# Side-chain replacements in a nanobody against an acyl-CoA thioesterase

The target is an acyl-CoA thioesterase from an Acidobacteriota bacterium.

Target sequence: MPPFIHQLEVRFRDCDPMGHANNAVYFTYLEQTRFAHWRELWGFAPRQAPGVILAHAECDFRRPVRYGQRLDIKLTVAEVRRSSFRYEYVITDEEGRTVAEARTVQVMYDYEKERPVPVPDRIRELLMRHAG

Starting nanobody, numbered sequentially like the target: QVQLVESGGGLVQPGGSLRLSCAASGISIIAGIAGWYRQAPGKQRELVARSYSGGITKYADSVKGRFTISRDNDKSTVYLQMNSLKPEDTAVYYCNIIRVPAETGEWEDSWGQGTQVTVSS

This is the structural model for those sequences.
Amino acid sequence: MPPFIHQLEVRFRDCDPMGHANNAVYFTYLEQTRFAHWRELWGFAPRQAPGVILAHAECDFRRPVRYGQRLDIKLTVAEVRRSSFRYEYVITDEEGRTVAEARTVQVMYDYEKERPVPVPDRIRELLMRHAG
Amino acid sequence: QVQLVESGGGLVQPGGSLRLSCAASGISIIAGIAGWYRQAPGKQRELVARSYSGGITKYADSVKGRFTISRDNDKSTVYLQMNSLKPEDTAVYYCNIIRVPAETGEWEDSWGQGTQVTVSS
Repeated sequence: MPPFIHQLEVRFRDCDPMGHANNAVYFTYLEQTRFAHWRELWGFAPRQAPGVILAHAECDFRRPVRYGQRLDIKLTVAEVRRSSFRYEYVITDEEGRTVAEARTVQVMYDYEKERPVPVPDRIRELLMRHAG
Repeated sequence: QVQLVESGGGLVQPGGSLRLSCAASGISIIAGIAGWYRQAPGKQRELVARSYSGGITKYADSVKGRFTISRDNDKSTVYLQMNSLKPEDTAVYYCNIIRVPAETGEWEDSWGQGTQVTVSS
């Protein structure tokens, strides 16, 4: 299975007055990558998905990026637990240099009962196709 | 270390407004479940409002339409805007963040020390 890669371009509005993408905007890039992954795996928009919450997000910033740069975001499924799964991300610039690394934990969640639920078997199977 | 520091409490007249702030350090608040709880003297701590990632919120019936929870990710701060305050809202208000760290995969709660809100004429 080829790796999952989401591509995007750093927009002017993403940048601070010094011309570098604001650190907080990287979490938006990660979110877009997760939505793209879910659309590819199970074919629906995030708001139509089973309840999923973002329970952890962190990002290590290695190199600044500037307006107009194109980024590749490689996503892997690092782990699938009973009710949660962990993504790892490597963000590279056009020259293949690592600009950031990140990880997130998503939890399958029942908003009405306010508790985690098991990852459904079908979703677990699909996630495992992109396991590192 | 995750630390939560509440501010913005105080004395206010009935019908007034306050905005509580919960400054989080040691963690991004983009993820996790953020919440405000309150405890009046002699009563059990009760949920006031919750904010899930992705913008989904939940409120206690007694505060719906009057209180609003929000997050400012850039400032790592969770807010509770309290409008049309009543004497019944008098309590110590606590901030809570629940998350699942990538390293452990286990649910962890963090709580602030609380801020007093007193609604009195």

All structures and binding effects here are computed predictions, not experimental measurements.

## G32S and A102G

Binder G32, in CDR1, forms a backbone-to-backbone hydrogen bond with target L54, while A102 in CDR3 rests against target R103. The variant comes out far behind the starting design in the prediction, with no reliable pose. Serine may crowd the close backbone approach, or glycine may loosen CDR3.

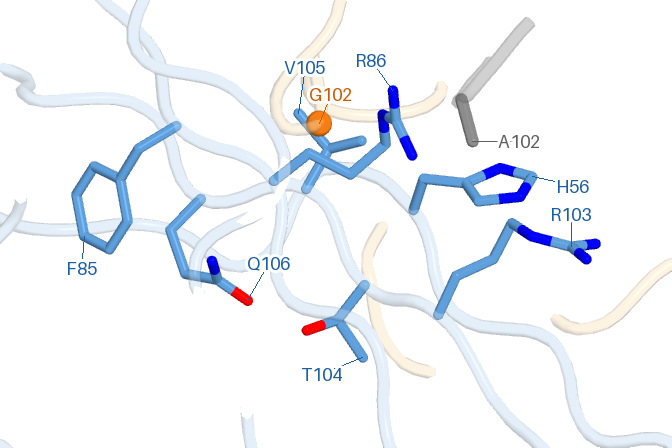
A102G near target H56, R103 and V105, overlaid on the earlier pose, with the old side chain gray, the new orange and target residues blue. Only one of the repeated predictions is pictured each time, with dashes for its possible hydrogen bonds; some don't hold up in repeat predictions, and the text doesn't count them.

## Y52F, S53G and K58S

In CDR2, Y52 lies against target Y109 and Y111, S53 hydrogen-bonds to the backbone of target L54, and K58 forms a salt bridge with target E114. Predicted binding is greatly reduced, and the model finds no dependable placement. Losing both the serine hydroxyl and the lysine charge could explain this.

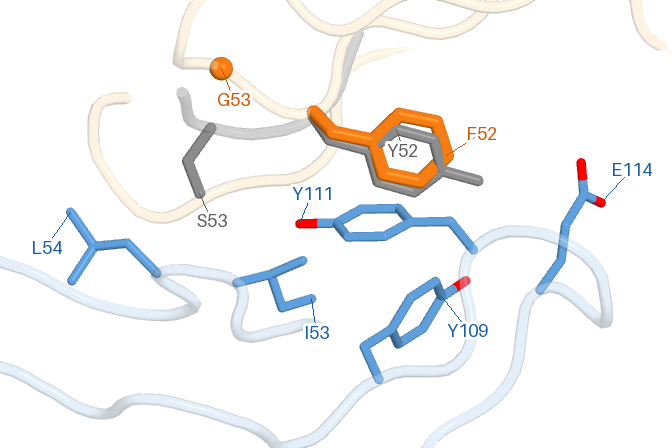
Y52F and S53G, overlaid on the earlier pose, with target L54, Y109 and Y111.

## Y52S and S53G

These replacements remove the binder's ring beside target Y109 and Y111 and its hydroxyl at target L54. The pair is computed to be strongly unfavorable, and the pose is uncertain. Keeping K58 is not enough, which suggests that the ring, the hydroxyl or both matter.

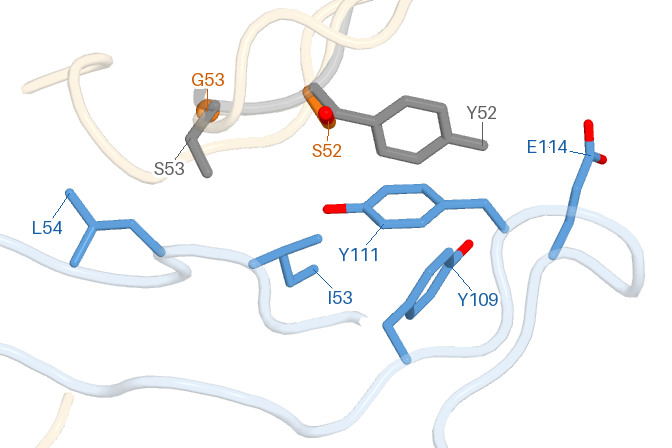
Y52S and S53G, overlaid on the earlier pose, with target I53, L54, Y109 and Y111.

## Y52V and E103R

Valine replaces the binder tyrosine that meets target Y109 and Y111, and arginine replaces CDR3's E103, which sits near the like-charged target E58. The variant comes out behind in the prediction, without a trustworthy pose. Any relief of repulsion may be outweighed by valine's shorter reach toward the target's rings.

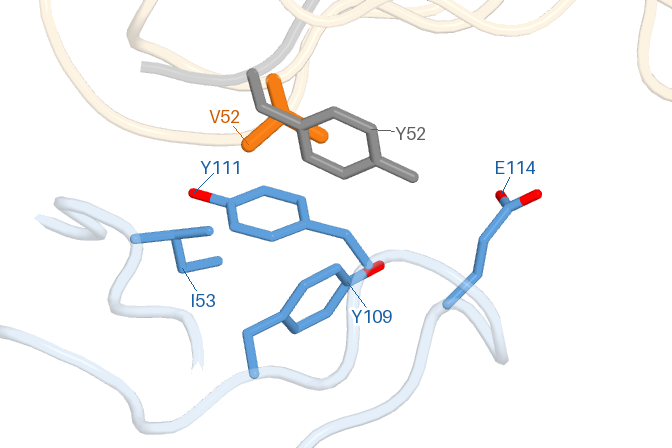
Y52V with target I53, Y109 and Y111.

## I33Y and G105L

Binder I33, in CDR1, contacts target I53 and Y109, whereas G105 in CDR3 only grazes target R81. Predicted binding is sharply reduced, and no clear arrangement emerges. Tyrosine may be too bulky for the isoleucine's space, although its effect is not isolated.

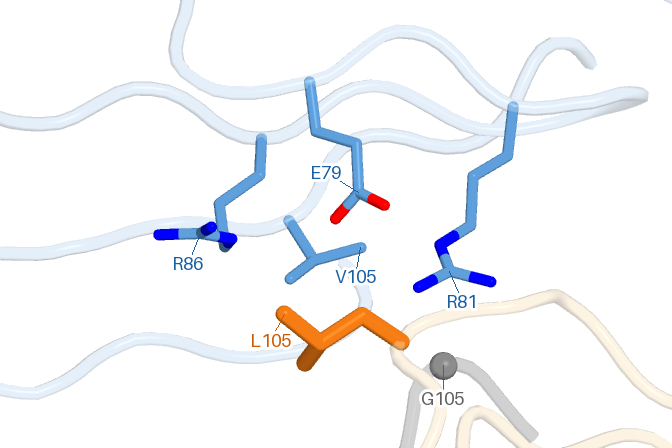
G105L with target E79, R81, R86 and V105.

## G32S and Y52W

Both binder positions grow: G32 at its backbone bond to target L54, and Y52 against target Y109 and Y111. The prediction puts this variant far behind the incumbent and cannot place it securely. The recurrence of G32S in a poor variant suggests tight space there, though tryptophan could also clash.

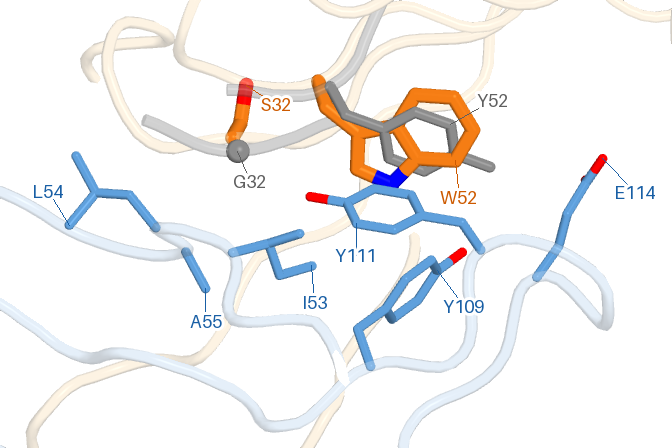
Y52W and G32S with target L54, A55, Y109 and Y111.

## R99T and W107L

In CDR3, R99 brushes target A55 and H56, and W107 covers target V107 and P116. The combination is computed to be highly unfavorable, leaving the pose unresolved. Since the arginine makes little contact, losing tryptophan's broad nonpolar surface is the likelier cause.

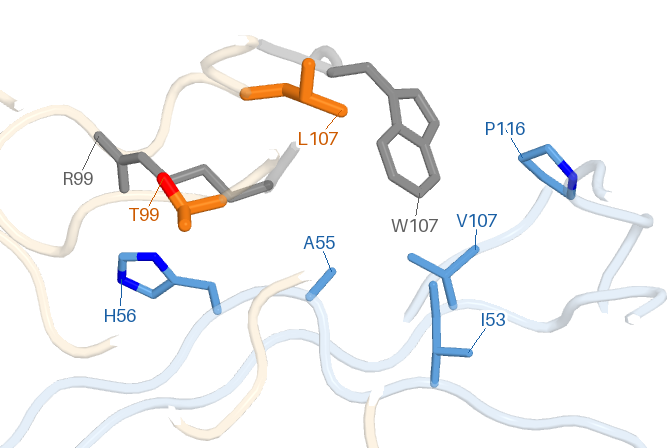
W107L and R99T, overlaid on the earlier pose, with target A55, H56, V107 and P116.

## R50K and R99Q

Binder R50, in CDR2, forms a salt bridge with target E114, while R99 has only glancing contact with target A55 and H56. Predicted binding is improved, and the variant becomes the incumbent.

K50 preserves the salt bridge. Q99 settles against target A55 and hydrogen-bonds to target H56, although binder A31 loses its contact with A55. The shorter, neutral amide probably fits this strand better than arginine, but the two replacements share the result.

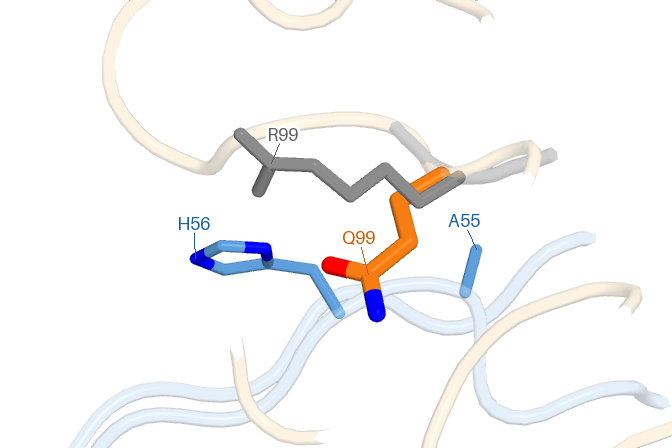
R99Q with target A55 and H56.

## S28N, G32K and K58Y

CDR1's S28 lightly touches target F27 and A57, G32 bonds to the backbone of target L54, and K58 pairs with target E114. This variant falls far behind in the prediction and has no credible pose. Crowding at binder position 32 and the loss of a salt bridge are both plausible causes.

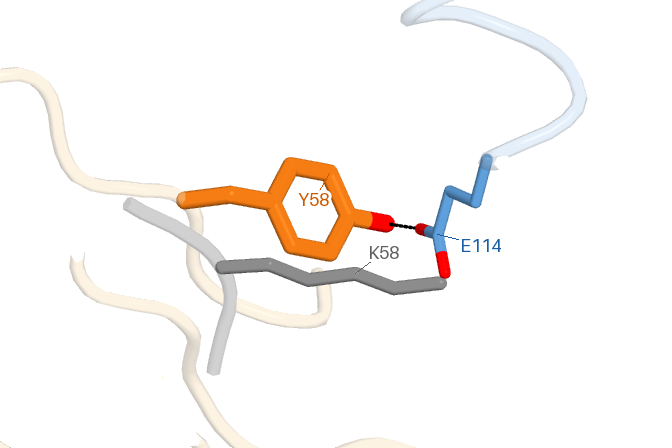
K58Y with target E114.

## G32P, G105L and W107F

Binder G32 holds its backbone bond to target L54, G105 skims target R81, and W107 lies over target I53, V107 and P116. Predicted binding is greatly reduced, with no settled orientation. Proline restricts the backbone and lacks an amide hydrogen, so it may disrupt the pairing with L54. Phenylalanine also offers less surface than tryptophan.

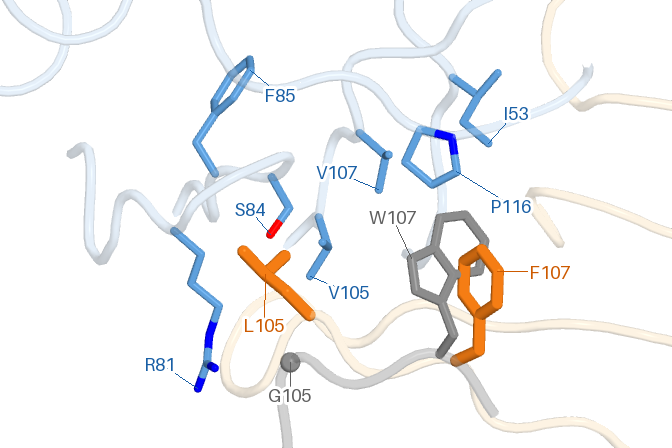
W107F and G105L, overlaid on the earlier pose, with target I53, R81, V107 and P116.

## I98K and G105L

In CDR3, I98 has no persistent target contact, and G105 scarcely reaches target R81. The pair is computed to be favorable and joins R50K and R99Q in the incumbent.

K98 also makes no steady contact, but L105 now lies against target E79, R81 and V105. Leucine probably gains nonpolar contact with the valine and the carbon stems of the charged residues, though an indirect effect of K98 remains possible. The earlier setbacks with G105L may therefore reflect its companion replacements.

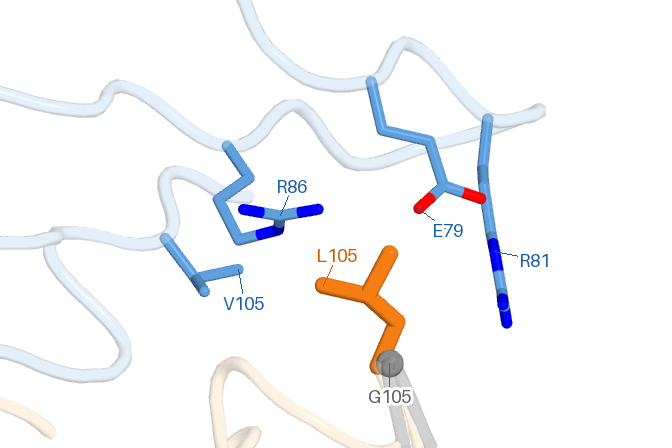
G105L with target E79, R81, R86 and V105.

## S28V, A102M and E103K

Binder S28 grazes target F27 and A57. A102 touches target R103 and hydrogen-bonds through its backbone to target R86, while E103 remains near target E58. The variant comes out ahead in the prediction, and all three replacements are carried forward.

V28 fits against target F27 and A57, and M102 stretches across target H56, R103, T104 and V105. K103 finds no lasting partner but removes the like-charge pairing. Together these gains seem to outweigh the losses: the bond to target R86, binder T104's backbone bond to target R81, and binder L105's contacts with target E79 and V105.

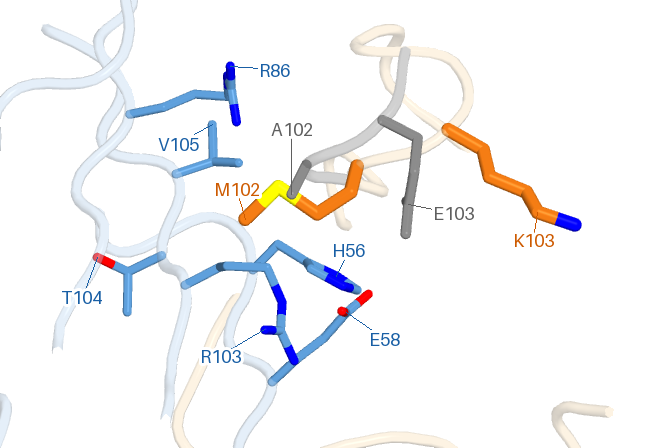
A102M and E103K with target H56, E58, R103, T104 and V105.

## K50S and L105K

Binder K50 forms a salt bridge with target E114, and L105 now rests on target R81 and R86. Predicted binding is reduced, so the incumbent stays.

K105 gains a salt bridge to target E79 and a backbone hydrogen bond to target R81, and some packing is added elsewhere. However, S50 has no steady contact, and binder K58 no longer packs against E114. The new ion pair apparently cannot make up for the weakened grip on E114.

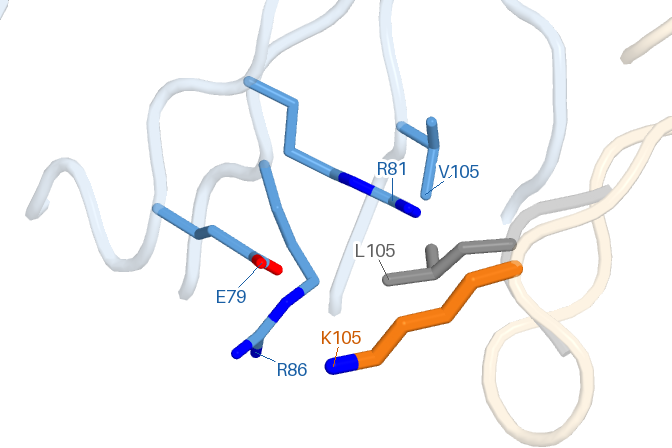
L105K with target E79, R81 and R86.

## S53W, P101N and W107V

Binder S53 touches target L54 and hydrogen-bonds to its backbone. In CDR3, P101 brushes target H56 and W107 contacts target V107. The set is computed to be strongly unfavorable and yields no convincing pose. Tryptophan is probably too large for the serine's site, while the other replacements sacrifice loop rigidity and nonpolar surface.

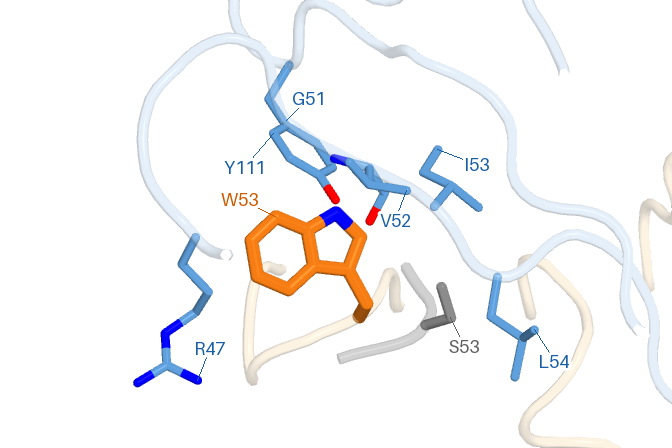
S53W, overlaid on the earlier pose, with target V52, I53, L54 and Y111.

## V28Y, A31G and Y52F

Binder V28 meets target F27 and A57, A31 in CDR1 meets target L54 and H56, and Y52 lies against target I53, Y109 and Y111. Predicted binding is essentially unchanged, and the incumbent is retained.

Y28 contacts target F27 and E58 and hydrogen-bonds to the backbone of target C59, while G31 keeps only faint contacts. F52 preserves the tyrosine's packing and adds target E114, suggesting that the ring matters more than the hydroxyl. Binder I30 and W107 also gain contacts, so gains and losses may cancel.

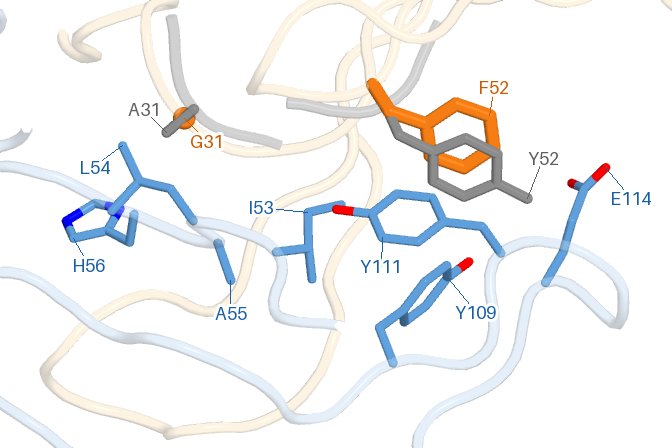
Y52F and A31G with target I53, L54, H56, Y109 and Y111.

## The resulting design

The best design carries S28V, R50K, I98K, R99Q, A102M, E103K and G105L. It comes out far ahead of the start in the prediction, with a confidently modelled interface.

Final sequence: QVQLVESGGGLVQPGGSLRLSCAASGIVIIAGIAGWYRQAPGKQRELVAKSYSGGITKYADSVKGRFTISRDNDKSTVYLQMNSLKPEDTAVYYCNIKQVPMKTLEWEDSWGQGTQVTVSS

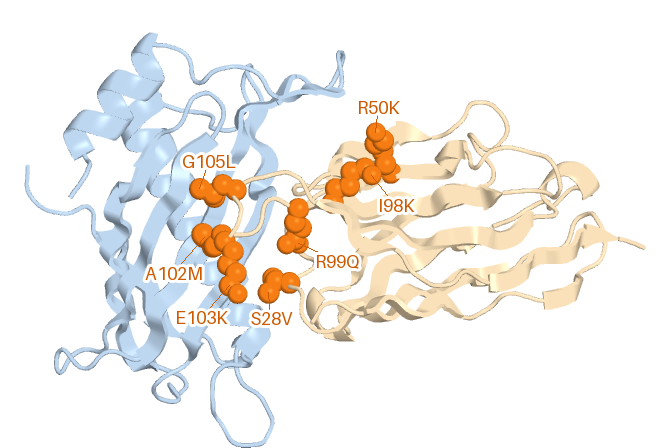
The whole final complex, with the target pale blue, the binder pale orange and side chains that differ from the start as orange spheres.

## What this target asks of a binder

The predictions favor close backbone pairing with the target strand at L54 and A55, made by binder G32 and V100. A small hydrogen-bonding S53 and a neutral amide at binder position 99, facing target H56, support that pairing.

Around this core, they favor nonpolar contact: binder V28 and I30 at target F27, a phenyl-sized ring at 52 against target Y109 and Y111, M102 across target H56 and R103 to V105, L105 along target R81 and R86, and W107 over target V107. Positive side chains at binder 50 and 58 suit target E114.

The predictions argue against adding a side chain at binder 32, enlarging 33, changing S53, shrinking W107, removing either charge facing target E114, or placing an acid near target E58. Because every variant combines replacements, each of these preferences is an inference.